Mutating a minibinder against the mRNA interferase MazF

The target was MazF from Chromatiaceae, an mRNA interferase, meaning a bacterial toxin that cleaves RNA. The site on it combined a long loop near the N terminus, a second loop mixing aromatic and charged side chains, and a strand running into a short helix.

The target sequence, which may be one domain of the protein: MKCAGQIALTPFPSTDLSGTKRRPVLLIRPASGRFDDWLVCMVSSQLHQAEAEFDEIITLSDPDFEYSGLKTASVLRLSRLAVLDGALLVGSIGSIADTRLQRIRVKLAVWIAARV

The starting design, a 94-residue minibinder: EDEDEDEDEDEEGYEITDENLESAKRSLAKYKGFDDWGKFEEWWNSLSFEEQKREFKRYAKDKAESILSKEMRRFFRRFMRRLLRYLEEKEKAQ

Predicted complex (target, then binder):
């Protein structure tokens, strides 16, 4: 069962055109509509990509790292959003803490509403 | 719009697993309007294998038409085609 806060694997988006590579994504919420669509954001092990004061970094010292399913310190790239069909999501490898998920949702809401 | 060219590309190396099939079944359940997994499973298990394939094919066609990105649509169609092959392999192994 897919739930918000889960880390799932997906073959897309991928820079490997062979389709063999699976990438973690964070499930933020179901998208509206008749399909099993999920709003997700990119997860990356390249910590230098983090947008300061916005992205969430999960390190080995964070309590939710242990149950996230991630193998190394990672950044949750909050502005790298996509809507993916649930069929493309391999079941959960783990999850983030609920407090982190709620913080992310608030950050996204503020970010979307901000004057640009 | 050349959907046939997109559908003919297969790549060796991408492996469909039971986890992919389970995830796709949950997506199908929502598409068919099930709000209870047990009821979906009863329905799914009542289908013949050919009916199961038809349900995934209908889902894949309908969903692909909703995907804006040509690249994502092509990838999705290819994924679903491989999923159907996996389903066929499981049926033959029984």
């Amino acid at each position: 069962m897919k739930c918000a806060g889960q880390i799932a694997l997906t073959p897309f988006p991928s820079t490997d055109l062979s389709g063999t590579k699976r990438r973690p994504v964070l499930l933020i919420r179901p998208a509206s509509g008749r399909f099993d669509d999920w709003l997700v954001c990119m997860v990356s092990s390249q910590l230098h990509q983090a947008e300061a004061e916005f992205d969430e970094i999960i390190t080995l010292s964070d309590p939710d790292f242990e149950y996230s399913g991630l193998k190394t310190a990672s950044v949750l790239r909050l502005s790298r959003l996509a809507v993916l069909d649930g069929a493309l999501l391999v079941g959960s490898i783990g999850s983030i803490a609920d407090t982190r998920l709620q913080r992310i949702r608030v950050k996204l809401a503020v970010w979307i509403a901000a004057r640009v | 719009e050349d959907e046939d060219e997109d559908e003919d590309e297969d790549e060796e190396g991408y492996e469909i697993t039971d986890e992919n099939l389970e995830s796709a079944k949950r997506s199908l359940a929502k598409y068919k309007g099930f709000d209870d997994w047990g009821k979906f499973e009863e329905w799914w298990n009542s289908l013949s294998f050919e009916e199961q394939k038809r349900e995934f094919k209908r889902y894949a066609k309908d969903k692909a038409e909703s995907i804006l990105s040509k690249e994502m649509r092509r990838f999705f169609r290819r994924f679903m085609r491989r999923l159907l092959r996996y389903l066929e392999e499981k049926e033959k192994a029984q």

All structures and binding outcomes described here came from computation, and none was measured. Each mutant carried one mutation in the binder and was compared with the running best from which it was made.

The first mutant, F to K at position 76 in helix 5, was predicted to weaken binding severely. The phenylalanine had rested against target D85 and L88, and with lysine the binder could not be placed reliably. A nearby aspartate might seem to invite a positive charge, but this position probably needed a broad nonpolar surface to cover the leucine.

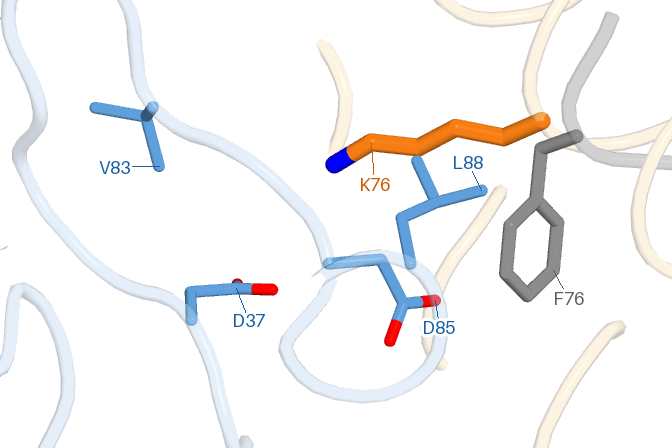
F to K at binder position 76, with the old side chain in gray, the new one in orange, and target D37, V83, D85 and L88 in blue. These views use one predicted model apiece and draw its polar contacts as dashes; only those that persist from model to model count as bonds in the text.

Changing D to Q at position 62, in helix 4, left predicted binding about the same. The aspartate's salt bridge to target R34 gave way to a glancing contact with target F35. Meanwhile binder Y31 gained packing and a backbone hydrogen bond with that arginine, and binder Y59 met the phenylalanine, which may have offset the loss. The mutation was not kept.

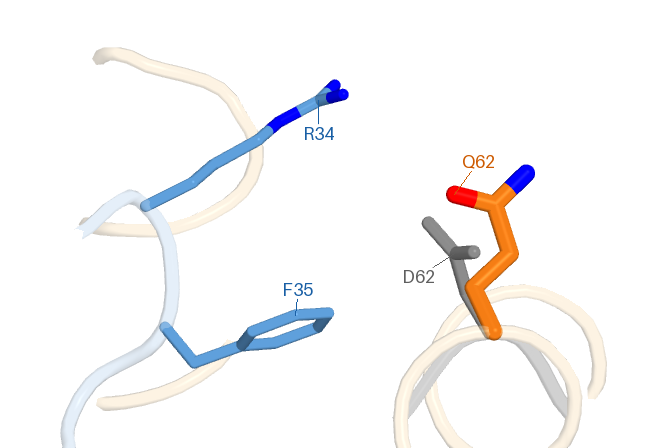
D to Q at binder position 62, beside target R34 and F35.

Y to L at position 14, in a binder loop, was expected neither to help nor to hurt. Leucine lay against target P11 as tyrosine had, suggesting that this contact did not require a ring. Binder S23 lost its backbone hydrogen bond to target K2 at no evident cost, and the starting design remained the running best.

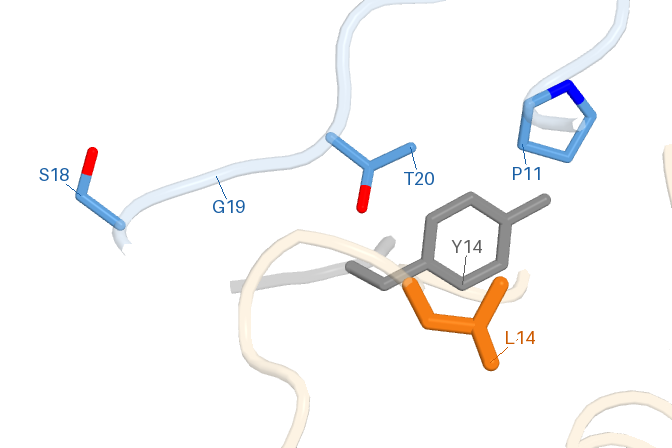
Y to L at binder position 14, with target P11, S18, G19 and T20.

With S to N at position 27, in helix 2, the modelled interface deteriorated sharply. Serine had fitted against target D36 and A87, hydrogen bonding to the side chain of the first and the backbone of the second. The mutant had no dependable bound arrangement. Asparagine can also make hydrogen bonds, so its extra bulk was the likely problem.

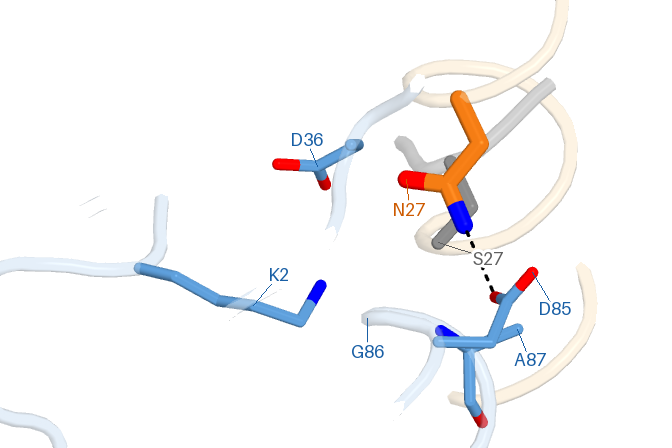
S to N at binder position 27, among target K2, D36, D85, G86 and A87.

K to R at position 63, in helix 4, was predicted to weaken binding. Lysine had lain along target F35 and D85 while forming salt bridges to both D37 and D85. Arginine preserved the charge, yet the binder's placement became uncertain. Its wide, flat guanidinium group may have fitted between the two carboxylates less well than a compact amino group.

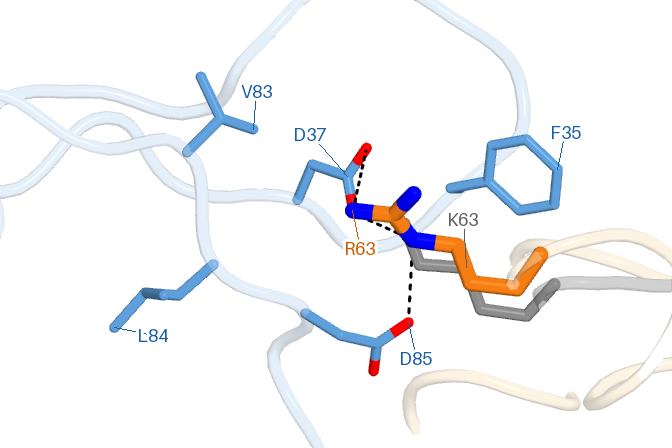
K to R at binder position 63, near target F35, D37 and D85.

The mutation of F to W at position 76 improved the modelled interface. Tryptophan kept the contacts with target D85 and L88 and also reached A87. The larger ring system presumably covered more of the nonpolar face of the target's short helix. This mutant became the running best.

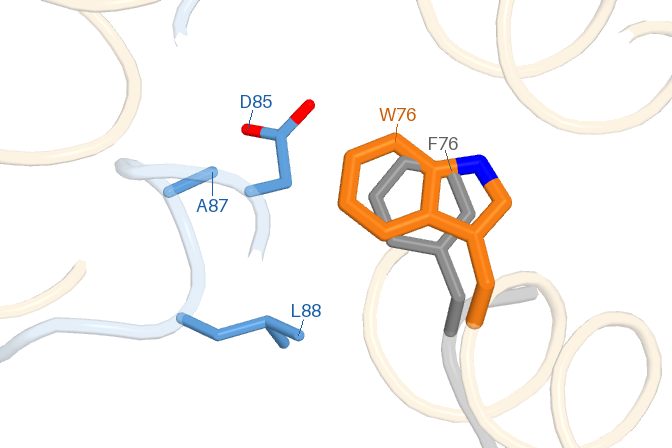
F to W at binder position 76, against target D85, A87 and L88.

G to S at position 13, in the binder loop, made no real difference to predicted binding and was not carried forward. Glycine had only grazed target K21, and serine similarly brushed T20, as might be expected at an interface edge. Elsewhere, binder D62 lost its salt bridge to target R34 and binder F75 its contact with target F12, apparently with little consequence.

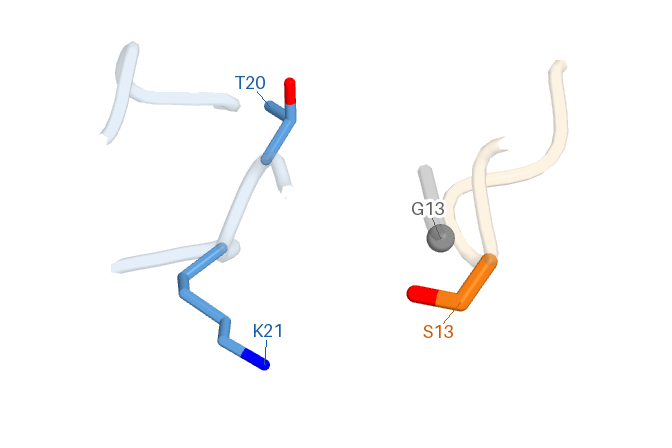
G to S at binder position 13, beside target T20 and K21.

In helix 5, F to V at position 75 was expected to hurt. Phenylalanine had spanned target P11, F12, P13 and L88, whereas valine reached only P13. Helix 2 of the binder also traded contacts, with S23 losing hydrogen bonds while E19 and S27 gained them. Valine was probably too short to bridge the gap to most of the nonpolar surface here.

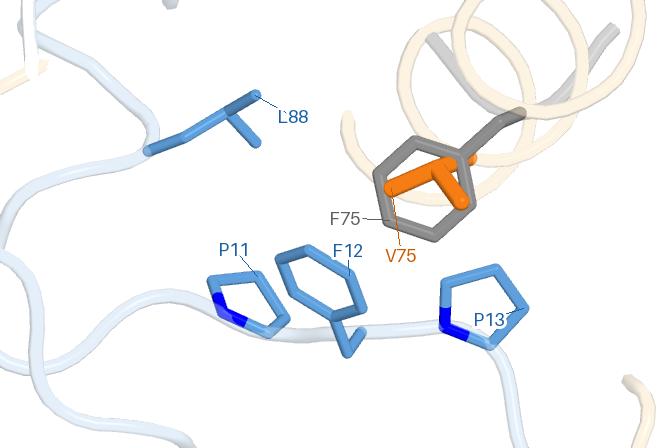
F to V at binder position 75, with target P11, F12, P13 and L88.

W to N at position 76 was predicted to weaken binding greatly. Asparagine made a hydrogen bond to target D85 but gave up the ring's packing across D85, A87 and L88, and binder K63 lost its salt bridge to that aspartate. A small polar group seemed a poor substitute for broad coverage, even when it found a partner.

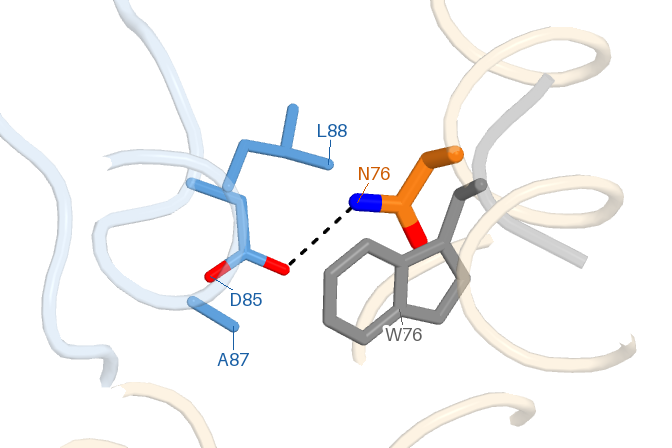
W to N at binder position 76, facing target D85, A87 and L88.

After Y to W at position 31, in helix 2, the modelled interface deteriorated. Tyrosine had leaned on target F35. Tryptophan touched both F35 and R34, and binder S23 gained a contact with target A87. These added contacts did not explain the result, and tyrosine stayed.

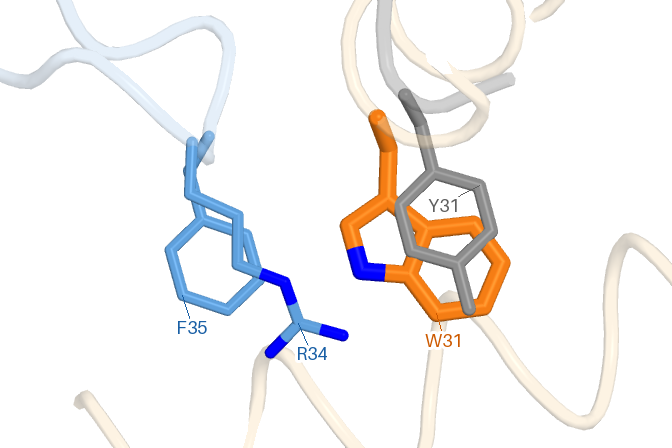
Y to W at binder position 31, next to target R34 and F35.

W to R at position 76 was expected to hurt badly. Without the indole lying over target D85, A87 and L88, no convincing complex emerged. Arginine is large and has a flat end group, but like lysine it probably brought charge to a patch better served by a nonpolar ring.

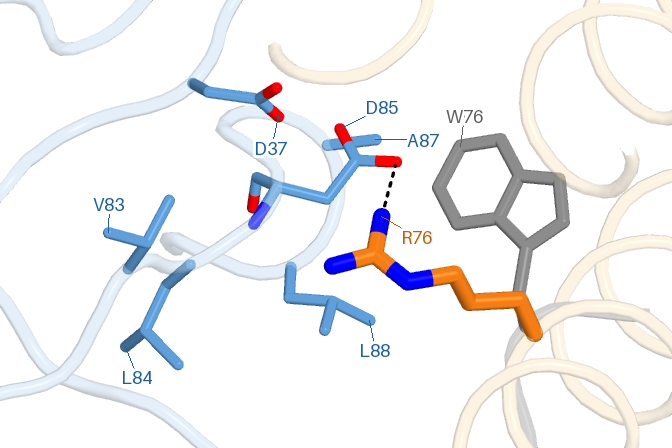
W to R at binder position 76, near target D37, D85, A87 and L88.

The modelled interface deteriorated markedly with K to N at position 63. Asparagine still touched target F35 and hydrogen bonded to D85, but the salt bridges to D37 and D85 were gone. A new contact between binder Y31 and target R34 did not make up for this. The acidic pair appeared to need a positive charge on a long side chain.

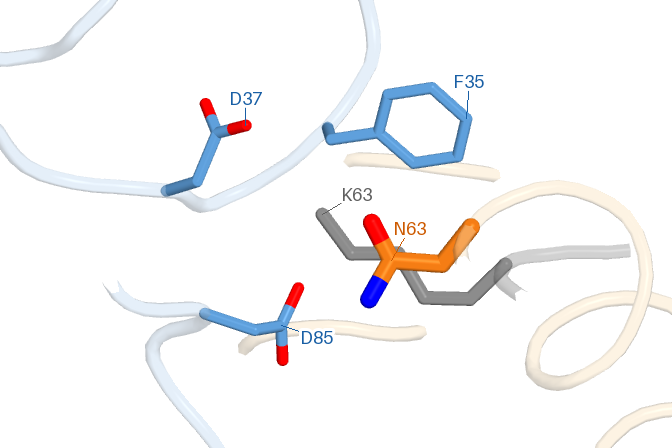
K to N at binder position 63, with target F35, D37 and D85.

F to Y at position 79, in helix 5, was predicted to strengthen binding. The ring kept its contacts with target P11, A87 and L88, and the added hydroxyl formed a hydrogen bond to the backbone of A87. The gain plausibly came from satisfying a polar backbone group without sacrificing packing. Binder Y79 joined W76 in the running best.

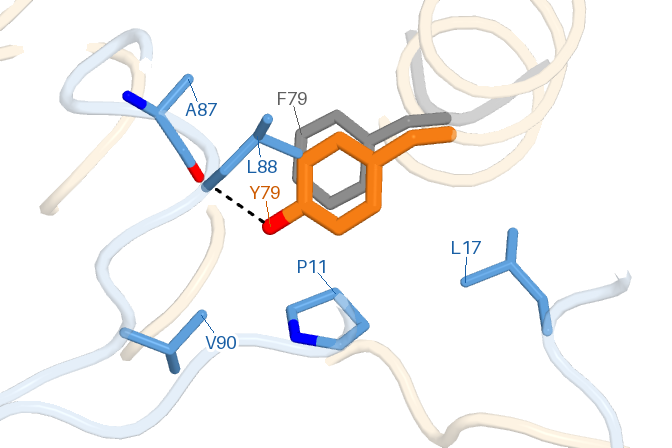
F to Y at binder position 79, among target P11, L17, A87, L88 and V90.

With F to L at position 75, the modelled interface improved. Phenylalanine had contacted target P11, F12 and L88, while leucine settled against T15 and L17, further along the long loop. Binder R78 also came to rest on target D16, and binder R82 hydrogen bonded to the backbone of target L17. Leucine, longer than valine and less bulky than phenylalanine, may have let helix 5 and this loop fit together more closely, although valine had been tried before binder Y79 was present. L75 was carried forward.

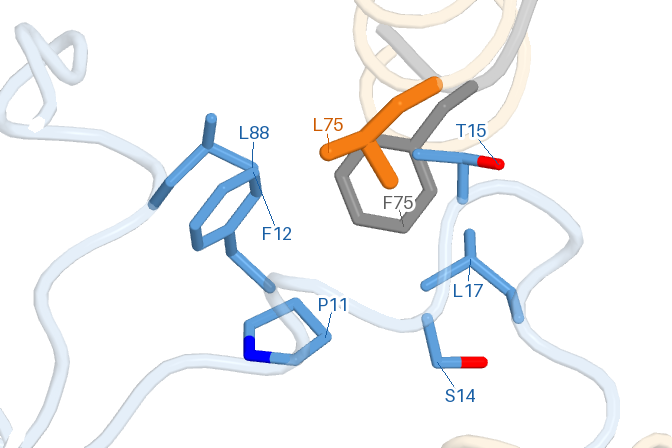
F to L at binder position 75, with target P11, F12, T15, L17 and L88.

S to D at position 27 was predicted to weaken binding drastically. Serine had been hydrogen bonded to target D36 and the backbone of A87, and the mutant could not be positioned with confidence. As with asparagine, crowding was a likely cause. Aspartate would also remove a hydrogen bond donor and set a negative charge beside target D36.

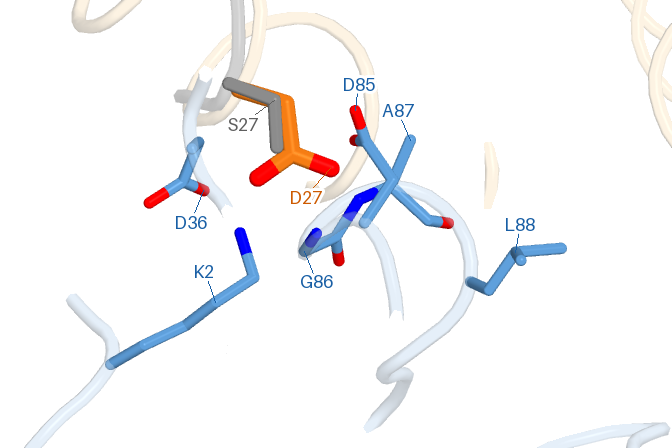
S to D at binder position 27, overlaid on the earlier design's pose, with target K2, D36, D85 and A87.

Further along helix 2, K to G at position 30 was expected to hurt. Lysine had stretched across target F35 and D36, whereas glycine made no lasting contact, and binder R26 lost touch with target M1. The missing packing could account for this, and glycine may also have made the helix less stable.

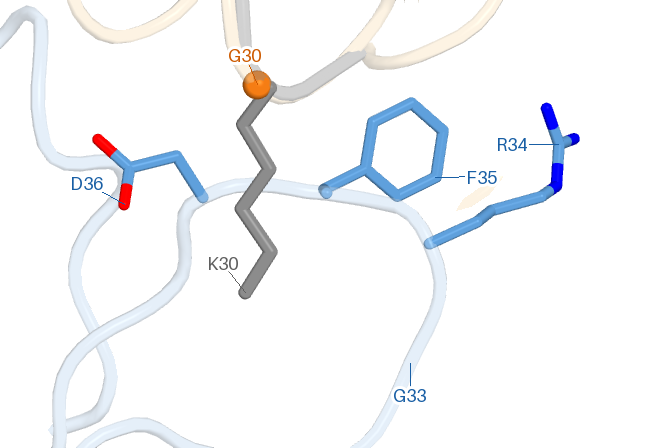
K to G at binder position 30, beside target G33, R34, F35 and D36.

W to F at position 76, which restored the starting residue, was predicted to weaken binding greatly. Where tryptophan had covered target D85, A87 and L88, phenylalanine now touched only D85, and binder Y59 lost contact with target F35. In the starting design the same ring had also reached target L88, so the mutations at binder positions 75 and 79 may have increased the reliance on tryptophan.

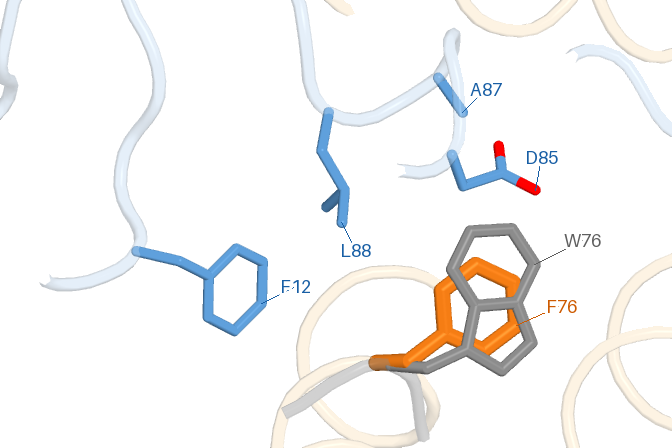
W to F at binder position 76, with target F12, D85, A87 and L88.

Predicted binding was essentially unchanged by N to E at position 20, in helix 2. Glutamate kept the contact with target V90 and added a salt bridge to R22, while binder Y79 gained a contact with target L17. The charge pair may have been worth little more than the interactions with water that it replaced. The running best kept its asparagine.

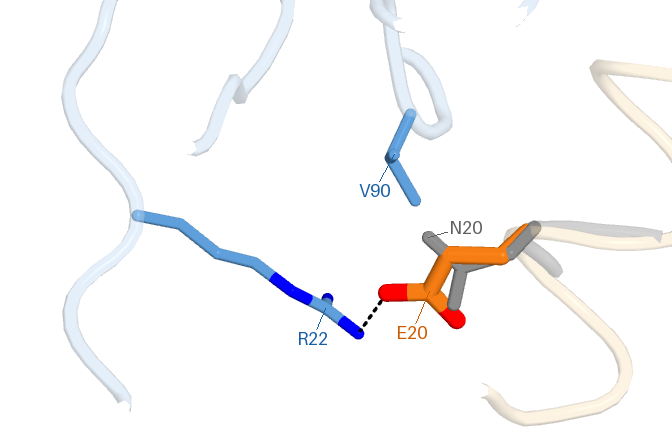
N to E at binder position 20, near target R22 and V90.

K to F at position 63 made the modelled interface deteriorate severely. Lysine had both touched target F35 and paired with D37 and D85, and the mutant yielded no trustworthy placement. A ring might suit the target's phenylalanine, but it would probably cover the two carboxylates without offering a countercharge.

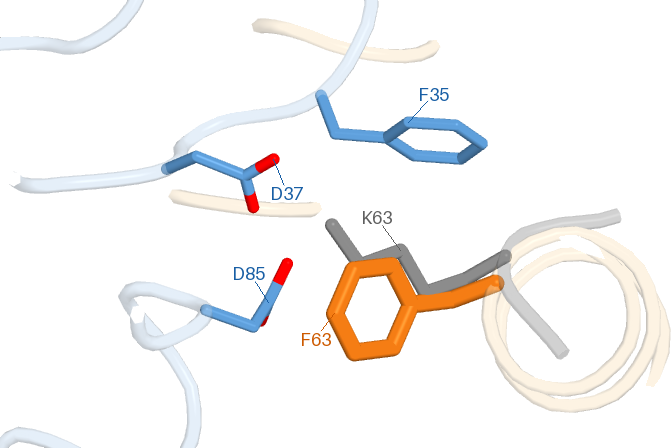
K to F at binder position 63, facing target F35, D37 and D85.

The best design overall combined F to L at position 75, F to W at position 76 and F to Y at position 79, all in helix 5. Together these mutations were predicted to strengthen binding greatly over the starting design.

Its sequence: EDEDEDEDEDEEGYEITDENLESAKRSLAKYKGFDDWGKFEEWWNSLSFEEQKREFKRYAKDKAESILSKEMRRLWRRYMRRLLRYLEEKEKAQ

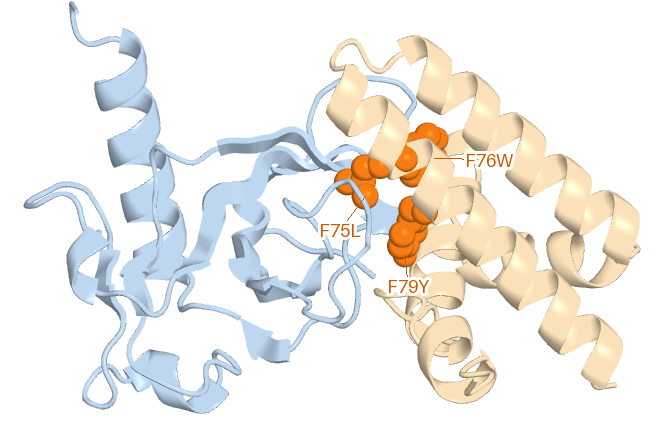
The whole final complex, with the target in pale blue, the binder in pale orange, and the side chains that differ from the start as orange spheres.

The predictions favored a binder that covered the target's short helix with aromatic side chains: tryptophan at position 76 over target D85, A87 and L88, and tyrosine at 79 adding a hydrogen bond to the target backbone. They favored leucine at binder position 75 against target T15 and L17, lysine at 63 pairing with target D37 and D85, and a small serine at 27 between target D36 and A87. Around target F35, binder K30 and Y31 were preferred to the replacements tried. Binder positions 13, 14, 20 and 62 each tolerated the one substitution tested, without benefit.

The predictions disfavored charged or smaller side chains at binder position 76, valine at 75, larger or acidic residues at 27, glycine at 30, tryptophan at 31, and every replacement tried for lysine at 63, even arginine. Extra contacts alone did not ensure stronger predicted binding, which seemed to depend more on matching each side chain's size and shape to its patch of the target.